# A nanobody against an Enterocloster HPr domain-containing protein

Our target was an HPr domain-containing protein from Enterocloster.

Target sequence: MRTRRNAMQYLEIYFKNMEEMVDFVRRANTVEADVDLQFGHILVDAKSIQGVLAMGCGCHAKAVVHSQDPEDLERLKAKA

Starting nanobody, numbered sequentially along the chain: QVQLQESGGGSVQAGGSLTLSCAASGYTDSIVLVGWFRQAPGKENEGVAAIFTSDDSTTYADSVKGRFTISRDNAKDTVYLRMNSLKPEDTAIYYCASVVRLGRGRIGPFYWGQGTQVTVSS

This is the structural model for those sequences.
């Protein structure tokens, strides 16, 4: 089994309000690879609007992108 | 396409209560979240409360927890915001907004109502 198939890209994010969180979930849903959001030691599916909003705004998170494609990371940075 | 119509805004004394309504029409089966947002003069738009259509779970801004309650009437495609213990700082234009699922797991943009004014005087 090769660990490189699970290589990750990371993006640091601050969610100021609910609209930014919803907008991020929208962008995450345009990415074929799995995307997670890490809030401290809690990991939620970045494609789940309910899961992400349950964490609350006004917080820092780290997106974990399960691919090596740089375009996947860029899609998460752009506003929809 | 989803259309949203707010109602129930008005003027009230501090400590009073108001209930806002948001009636949705159009492709309402696609709505996954309905939220209330507010904008006071000179301030940024602020999310207030949201309700998820899958299980009616809710989330609130810290500034309104314990005072505001969001709820939904499944039969009428209507979402309510009951606002109790109102303060002058709650004065704002309140907007209803919805998020829709577009298919293939995609989430659409917010669809916004036109807003309803809430004024709380001391």
């Amino acid at each position: 089994m090769r660990t490189r198939r699970n290589a990750m890209q990371y993006l640091e994010i601050y969610f100021k309000n609910m609209e930014e969180m919803v907008d991020f979930v929208r962008r995450a849903n345009t990415v074929e690879a799995d995307v997670d959001l890490q809030f401290g030691h809690i990991l939620v599916d970045a494609k789940s609007i309910q899961g992400v909003l349950a964490m609350g705004c006004g917080c820092h998170a780290k997106a974990v992108v399960h691919s090596q494609d740089p375009e996947d990371l860029e899609r998460l940075k752009a506003k929809a | 396409q989803v259309q949203l119509q707010e109602s129930g805004g008005g003027s009230v004394q501090a400590g009073g209560s108001l209930t806002l309504s948001c009636a949705a029409s159009g492709y309402t089966d696609s709505i996954v979240l309905v939220g209330w947002f507010r904008q006071a003069p000179g301030k940024e738009n602020e999310g207030v409360a949201a309700i998820f259509t899958s299980d009616d779970s809710t989330t609130y801004a810290d500034s309104v927890k314990g005072r505001f309650t969001i709820s939904r009437d499944n039969a009428k495609d209507t979402v309510y915001l009951r606002m109790n213990s109102l303060k002058p700082e709650d004065t704002a234009i309140y907007y209803c907004a919805s998020v829709v699922r577009l298919g293939r797991g995609r989430i659409g943009p917010f669809y916004w109502g036109q807003g309803t004014q809430v004024t709380v005087s001391s």

Every structure and binding outcome here came from prediction, and none was measured.

## Design 1: F52K

For F52K, in the binder's CDR2, the predicted change in binding was a decrease. An aromatic ring became a flexible, charged side chain. Neither version could be placed on the target with confidence, so we had no contacts to explain the drop. The starting sequence remained the parent, the design to beat.

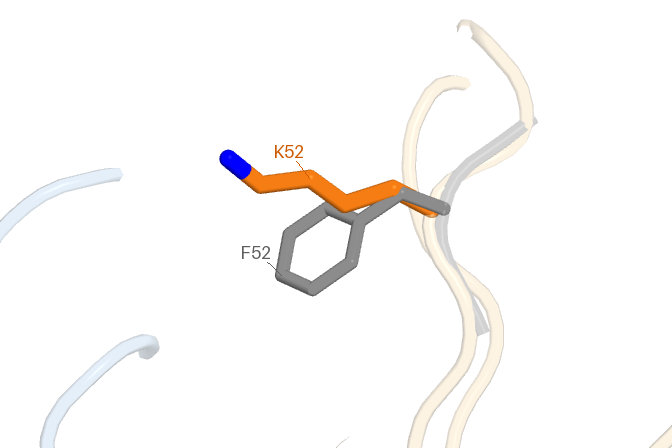
F52K, with the old binder laid onto the new pose, the old side chain gray and the new one orange; target residues, blue in these close-ups, are too distant to appear. These views use one predicted model apiece and draw its polar contacts as dashes; some don't hold up in repeat predictions, and the text doesn't count them.

## Design 2: V32I and L33M

With V32I and L33M in CDR1, interaction with the target was predicted to be favoured. Now we had a credible complex: M33 packed against the target's V22 and I49, while I32 grazed I49. Methionine's flexible chain may have suited that hydrophobic patch, though we could not divide the credit between the substitutions. This became the parent.

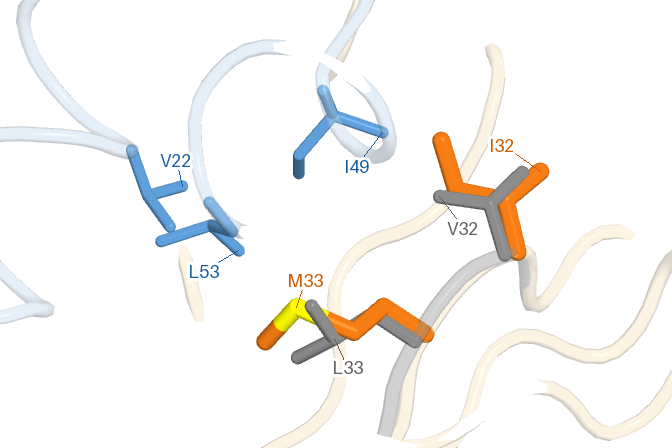
V32I and L33M with the target's V22, I49 and L53.

## Design 3: F52A

My reading of the prediction was that F52A greatly weakened binding. In the parent, the ring lay against the target's I49, Q50 and L53. Alanine left only a methyl group, probably too little to cover that surface, and the model no longer settled on a pose.

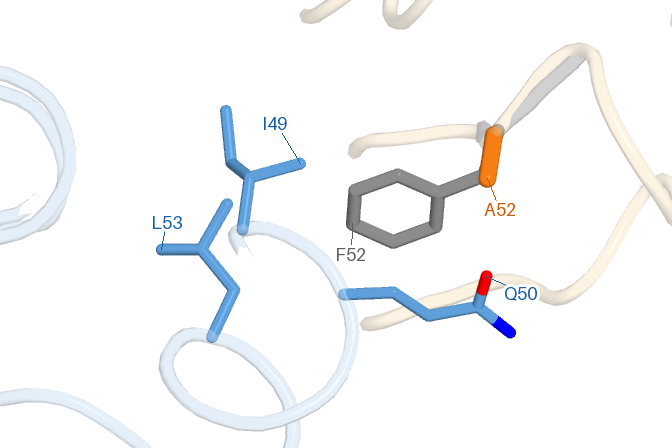
F52A laid onto the parent's pose, with the target's I49, Q50 and L53.

## Design 4: D55L and G108S

If you made D55L in CDR2 and G108S in CDR3, predicted binding went down. D55 had hydrogen-bonded to the target's Q50, and the backbone of G108 to the target's R26. Leucine's side chain cannot hydrogen-bond, and serine allows fewer backbone shapes than glycine. Either might explain why the pose became uncertain.

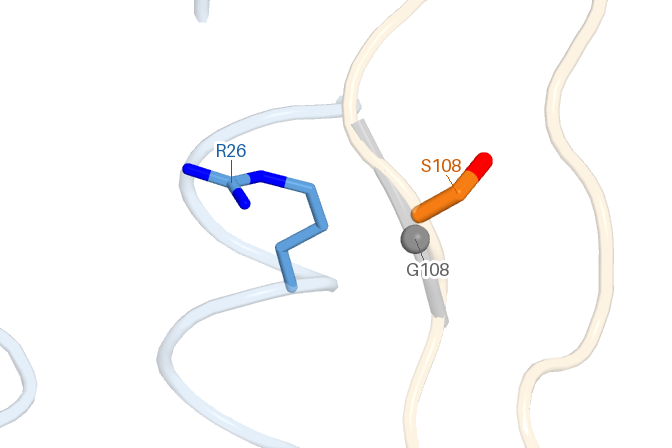
G108S with the target's R26.

## Design 5: I32F

With I32F, computed affinity declined steeply from the parent. Isoleucine had only brushed the target's I49, yet with phenylalanine there was no reliable complex. That slight contact hardly explained the loss; perhaps the larger ring disturbed CDR1.

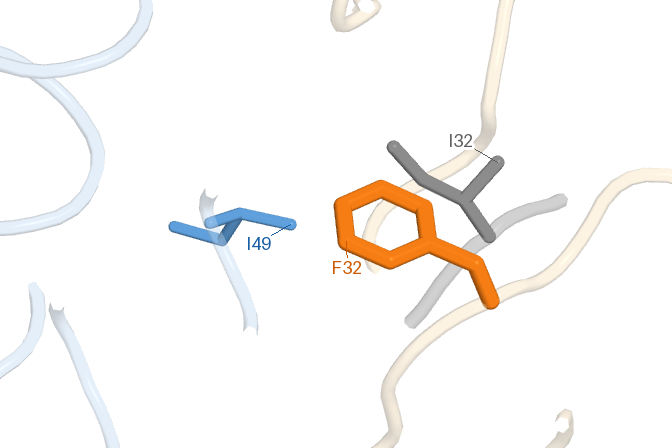
I32F with the target's I49.

## Design 6: D55Y

The D55Y change was predicted to hurt binding badly. Aspartate's hydrogen bond to the target's Q50 gave way to an unsettled pose. Tyrosine can hydrogen-bond too, but at a much longer reach. Together with design 4, this suggested that the position suited a short, polar side chain.

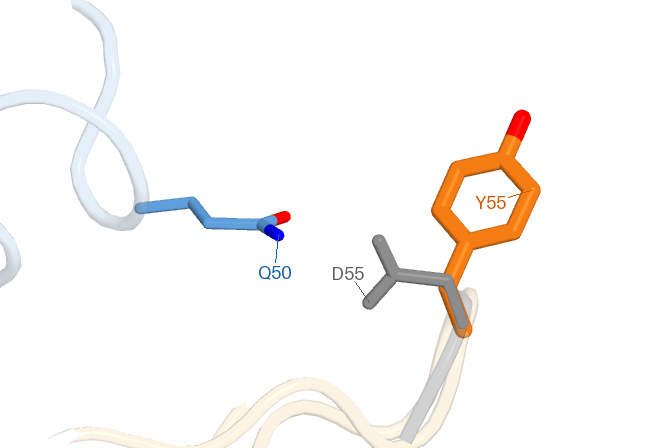
D55Y with the target's Q50.

## Design 7: I107Y and P109A

For I107Y with P109A, both in CDR3, the predicted change was a large decrease in binding. I107 had rested against the target's R26 and N29, with a backbone hydrogen bond to R26, which P109 also touched lightly. The variant had no dependable placement. Added bulk or the loss of proline's rigidity could have been responsible.

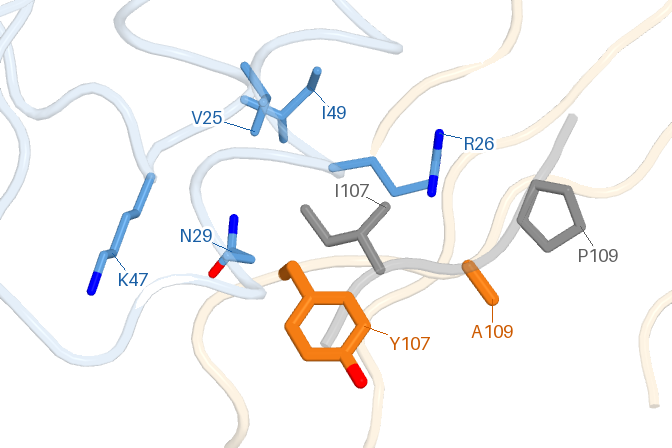
I107Y and P109A with the target's V25, R26, N29, K47 and I49.

## Design 8: I107N and P109Q

Under I107N and P109Q, the modelled interaction was strongly disfavoured. The same two residues beside the target's R26 became polar amides, and the pose was again uncertain. Arginine has a hydrocarbon stem beneath its charged tip, and nonpolar neighbours may have suited that stem better.

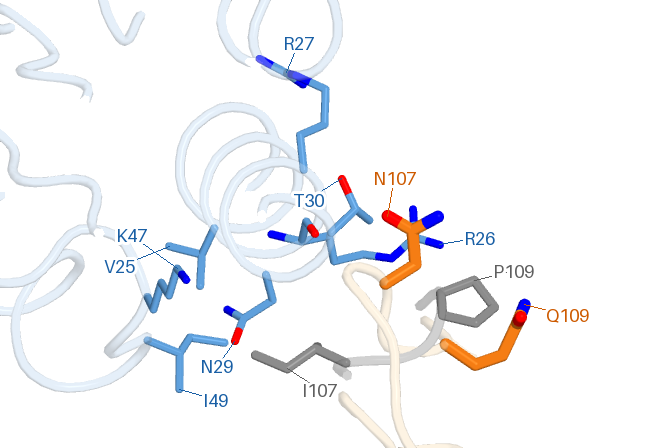
I107N and P109Q laid onto the parent's pose, with target residues including V25, R26 and N29.

## Design 9: I107Y

My takeaway from the model was that I107Y alone sharply weakened binding. Even with P109 in place, the arrangement against the target's R26 and N29 gave way to an unreliable pose. So tyrosine was enough to produce a loss like that in design 7, plausibly because its ring fitted poorly where isoleucine had sat.

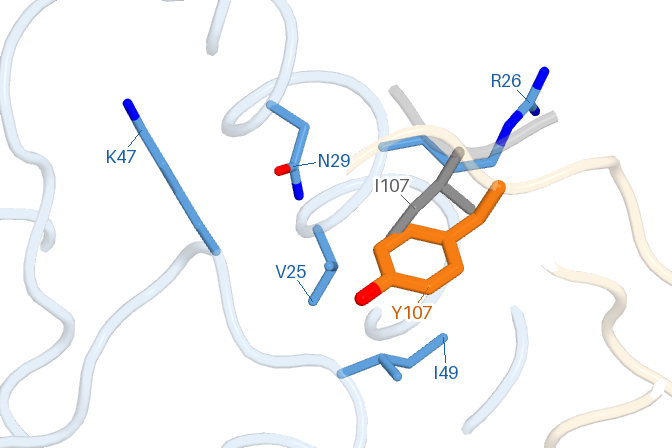
I107Y with the target's V25, R26, N29, K47 and I49.

## Design 10: F110Y

If you made F110Y in CDR3, expected binding fell a long way. Phenylalanine had packed against the target's E19 and V22, whereas the tyrosine version found no convincing position. The only addition was a hydroxyl, so I suspected that the site lacked room for it, or buried it without a partner.

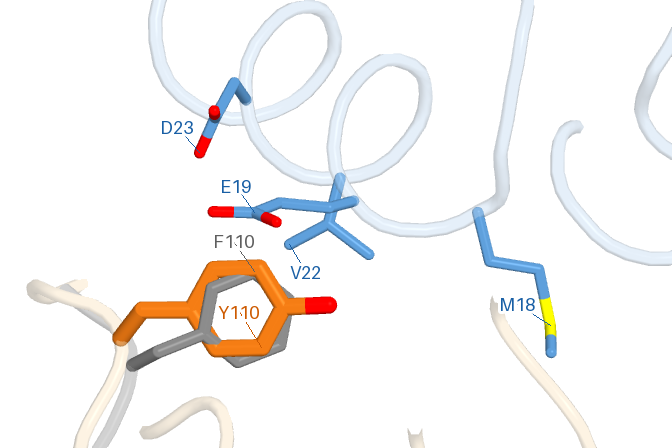
F110Y with the target's M18, E19, V22 and D23.

## Design 11: T59V

With T59V in CDR2, computed affinity improved on the parent. Threonine had skimmed the target's M18, L53 and A54; valine packed properly against L53 and A54. The two side chains are nearly the same shape, so trading a hydroxyl for a methyl probably matched these nonpolar neighbours better. We carried it forward.

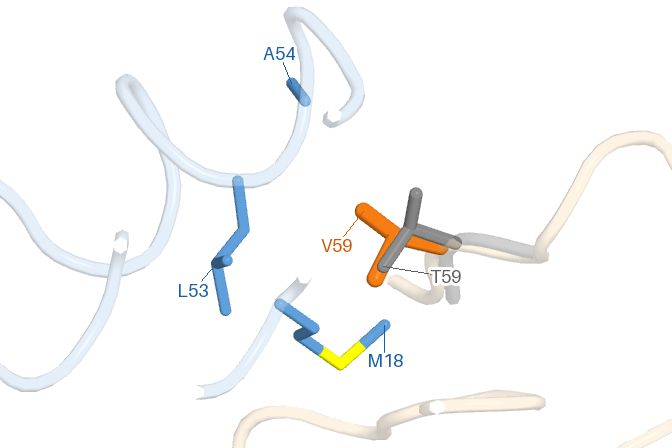
T59V with the target's M18, L53 and A54.

## Design 12: V99I and P109Q

The combined V99I and P109Q change in CDR3 was predicted to hurt binding severely. V99 had made glancing contact with the target's V22 and I49, and P109 with its R26. Afterwards, the model could not place the binder confidently. Crowding or a looser loop was plausible, but neither substitution was tested alone.

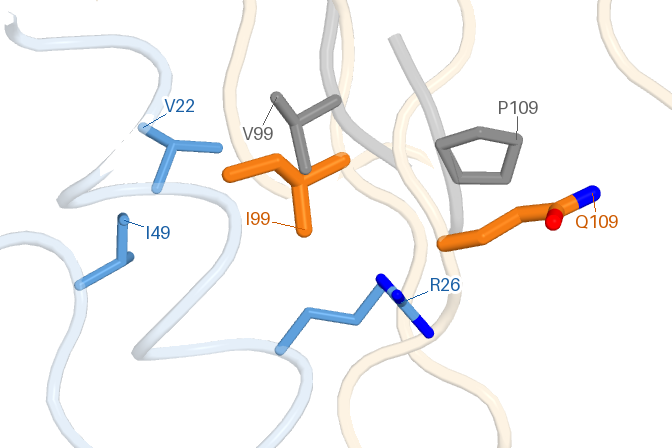
V99I and P109Q with the target's V22, R26 and I49.

## Design 13: F110L

For F110L, the predicted change in binding was an increase. Leucine kept the packing against the target's E19 and V22. Nearby, the binder's I107 gained packing on the target's V25, and P109 settled against R26, although G108 lost its backbone hydrogen bond to R26.

Remember that tyrosine had fared badly here. A smaller, nonpolar side chain may have let the loop sit more snugly. This became the new parent.

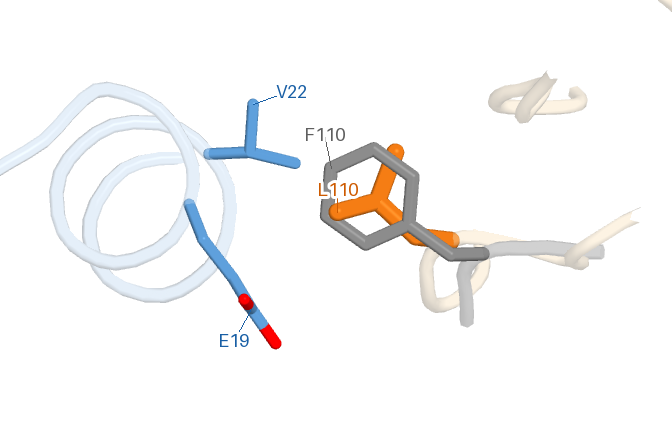
F110L with the target's E19 and V22.

## Design 14: R106L

Under R106L in CDR3, the modelled interaction was essentially unaffected. Leucine lay against the target's T30 just as arginine had, and the binder's G108 regained its backbone hydrogen bond to the target's R26. Apparently this contact did not need a positive charge. With no clear gain, the parent stayed.

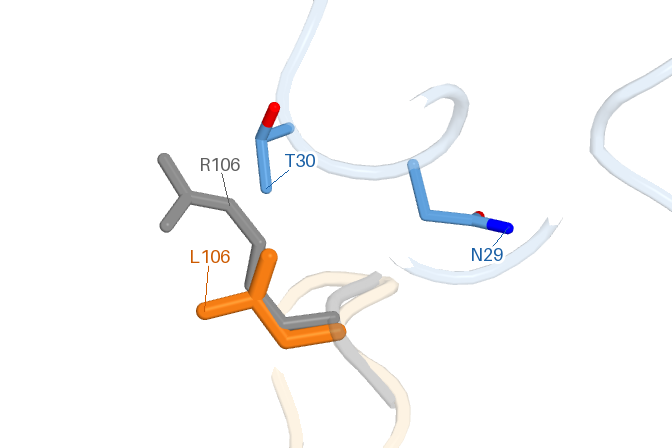
R106L with the target's N29 and T30.

## Design 15: F52L

My reading of this prediction was that F52L weakened binding greatly. The ring's packing across the target's I49, Q50 and L53 was replaced by an uncertain pose. Lysine, alanine and now leucine had all fallen short, suggesting that this position needed a broad, flat face as well as hydrophobicity.

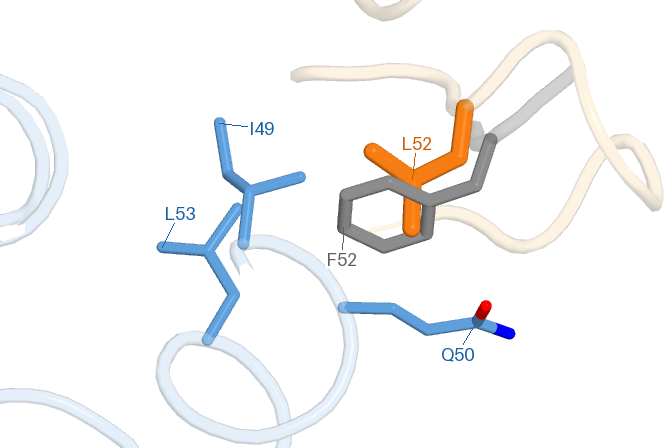
F52L with the target's I49, Q50 and L53.

## Design 16: S54K and G105R

If you made S54K in CDR2 and G105R in CDR3, predicted binding stayed about where it was. S54 had hydrogen-bonded to the target's Q50, which lysine merely brushed. G105 had grazed the target's N29, while arginine reached out to hydrogen-bond with the backbone of its T30 and pack against its E32.

Elsewhere, the binder's I107 gained packing on N29 but lost it on V25, R106 lost its packing on T30, and G108 recovered its backbone bond to R26. The gains and losses may have cancelled, and we kept the parent.

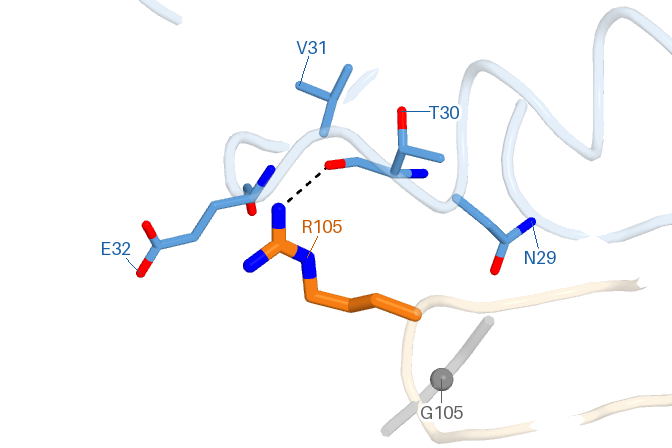
G105R with the target's N29, T30, V31 and E32.

## What this target wanted

The best was design 13, carrying V32I, L33M, T59V and F110L. It had a confidently modelled interface and was predicted to bind far better than the start.

Final sequence: QVQLQESGGGSVQAGGSLTLSCAASGYTDSIIMVGWFRQAPGKENEGVAAIFTSDDSTVYADSVKGRFTISRDNAKDTVYLRMNSLKPEDTAIYYCASVVRLGRGRIGPLYWGQGTQVTVSS

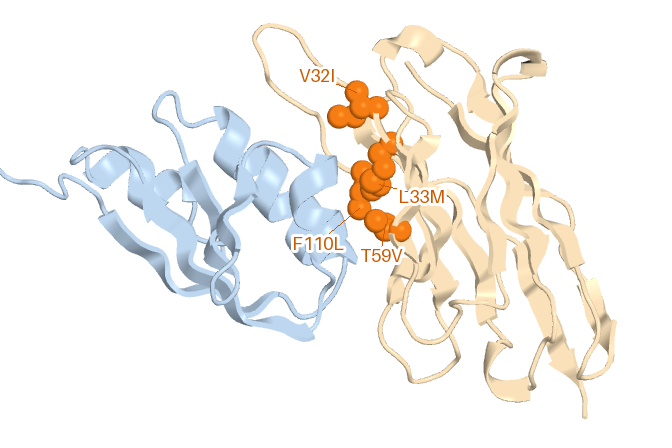
The whole final complex, with the target pale blue, the binder pale orange and side chains that differ from the start as orange spheres.

So what did the predictions favour? First, nonpolar cover for the target's I49, L53 and A54. The binder's F52 spanned I49, Q50 and L53, with M33 and V99 against I49 and V59 against A54. Beside them, the short, polar S54, D55 and S57 hydrogen-bonded to the target's Q50.

Second, they favoured compact, nonpolar CDR3 side chains along the neighbouring target helix: L110 against E19 and V22, I107 against V25 and R26, and P109 against R26. Position 106, against the target's T30, accepted arginine or leucine. The framework contributed too, though it was never varied: F37 met the target's M18, W112 met its E19, and E44 formed a salt bridge with its K16.

The predictions argued against giving up the binder's ring at 52, putting phenylalanine at 32, or putting tyrosine at 55, 107 or 110. Replacing P109 also looked risky, though it only ever changed alongside another residue. Above all, they favoured modest, nonpolar substitutions that refined the fit while preserving F52 and the polar residues around the target's Q50.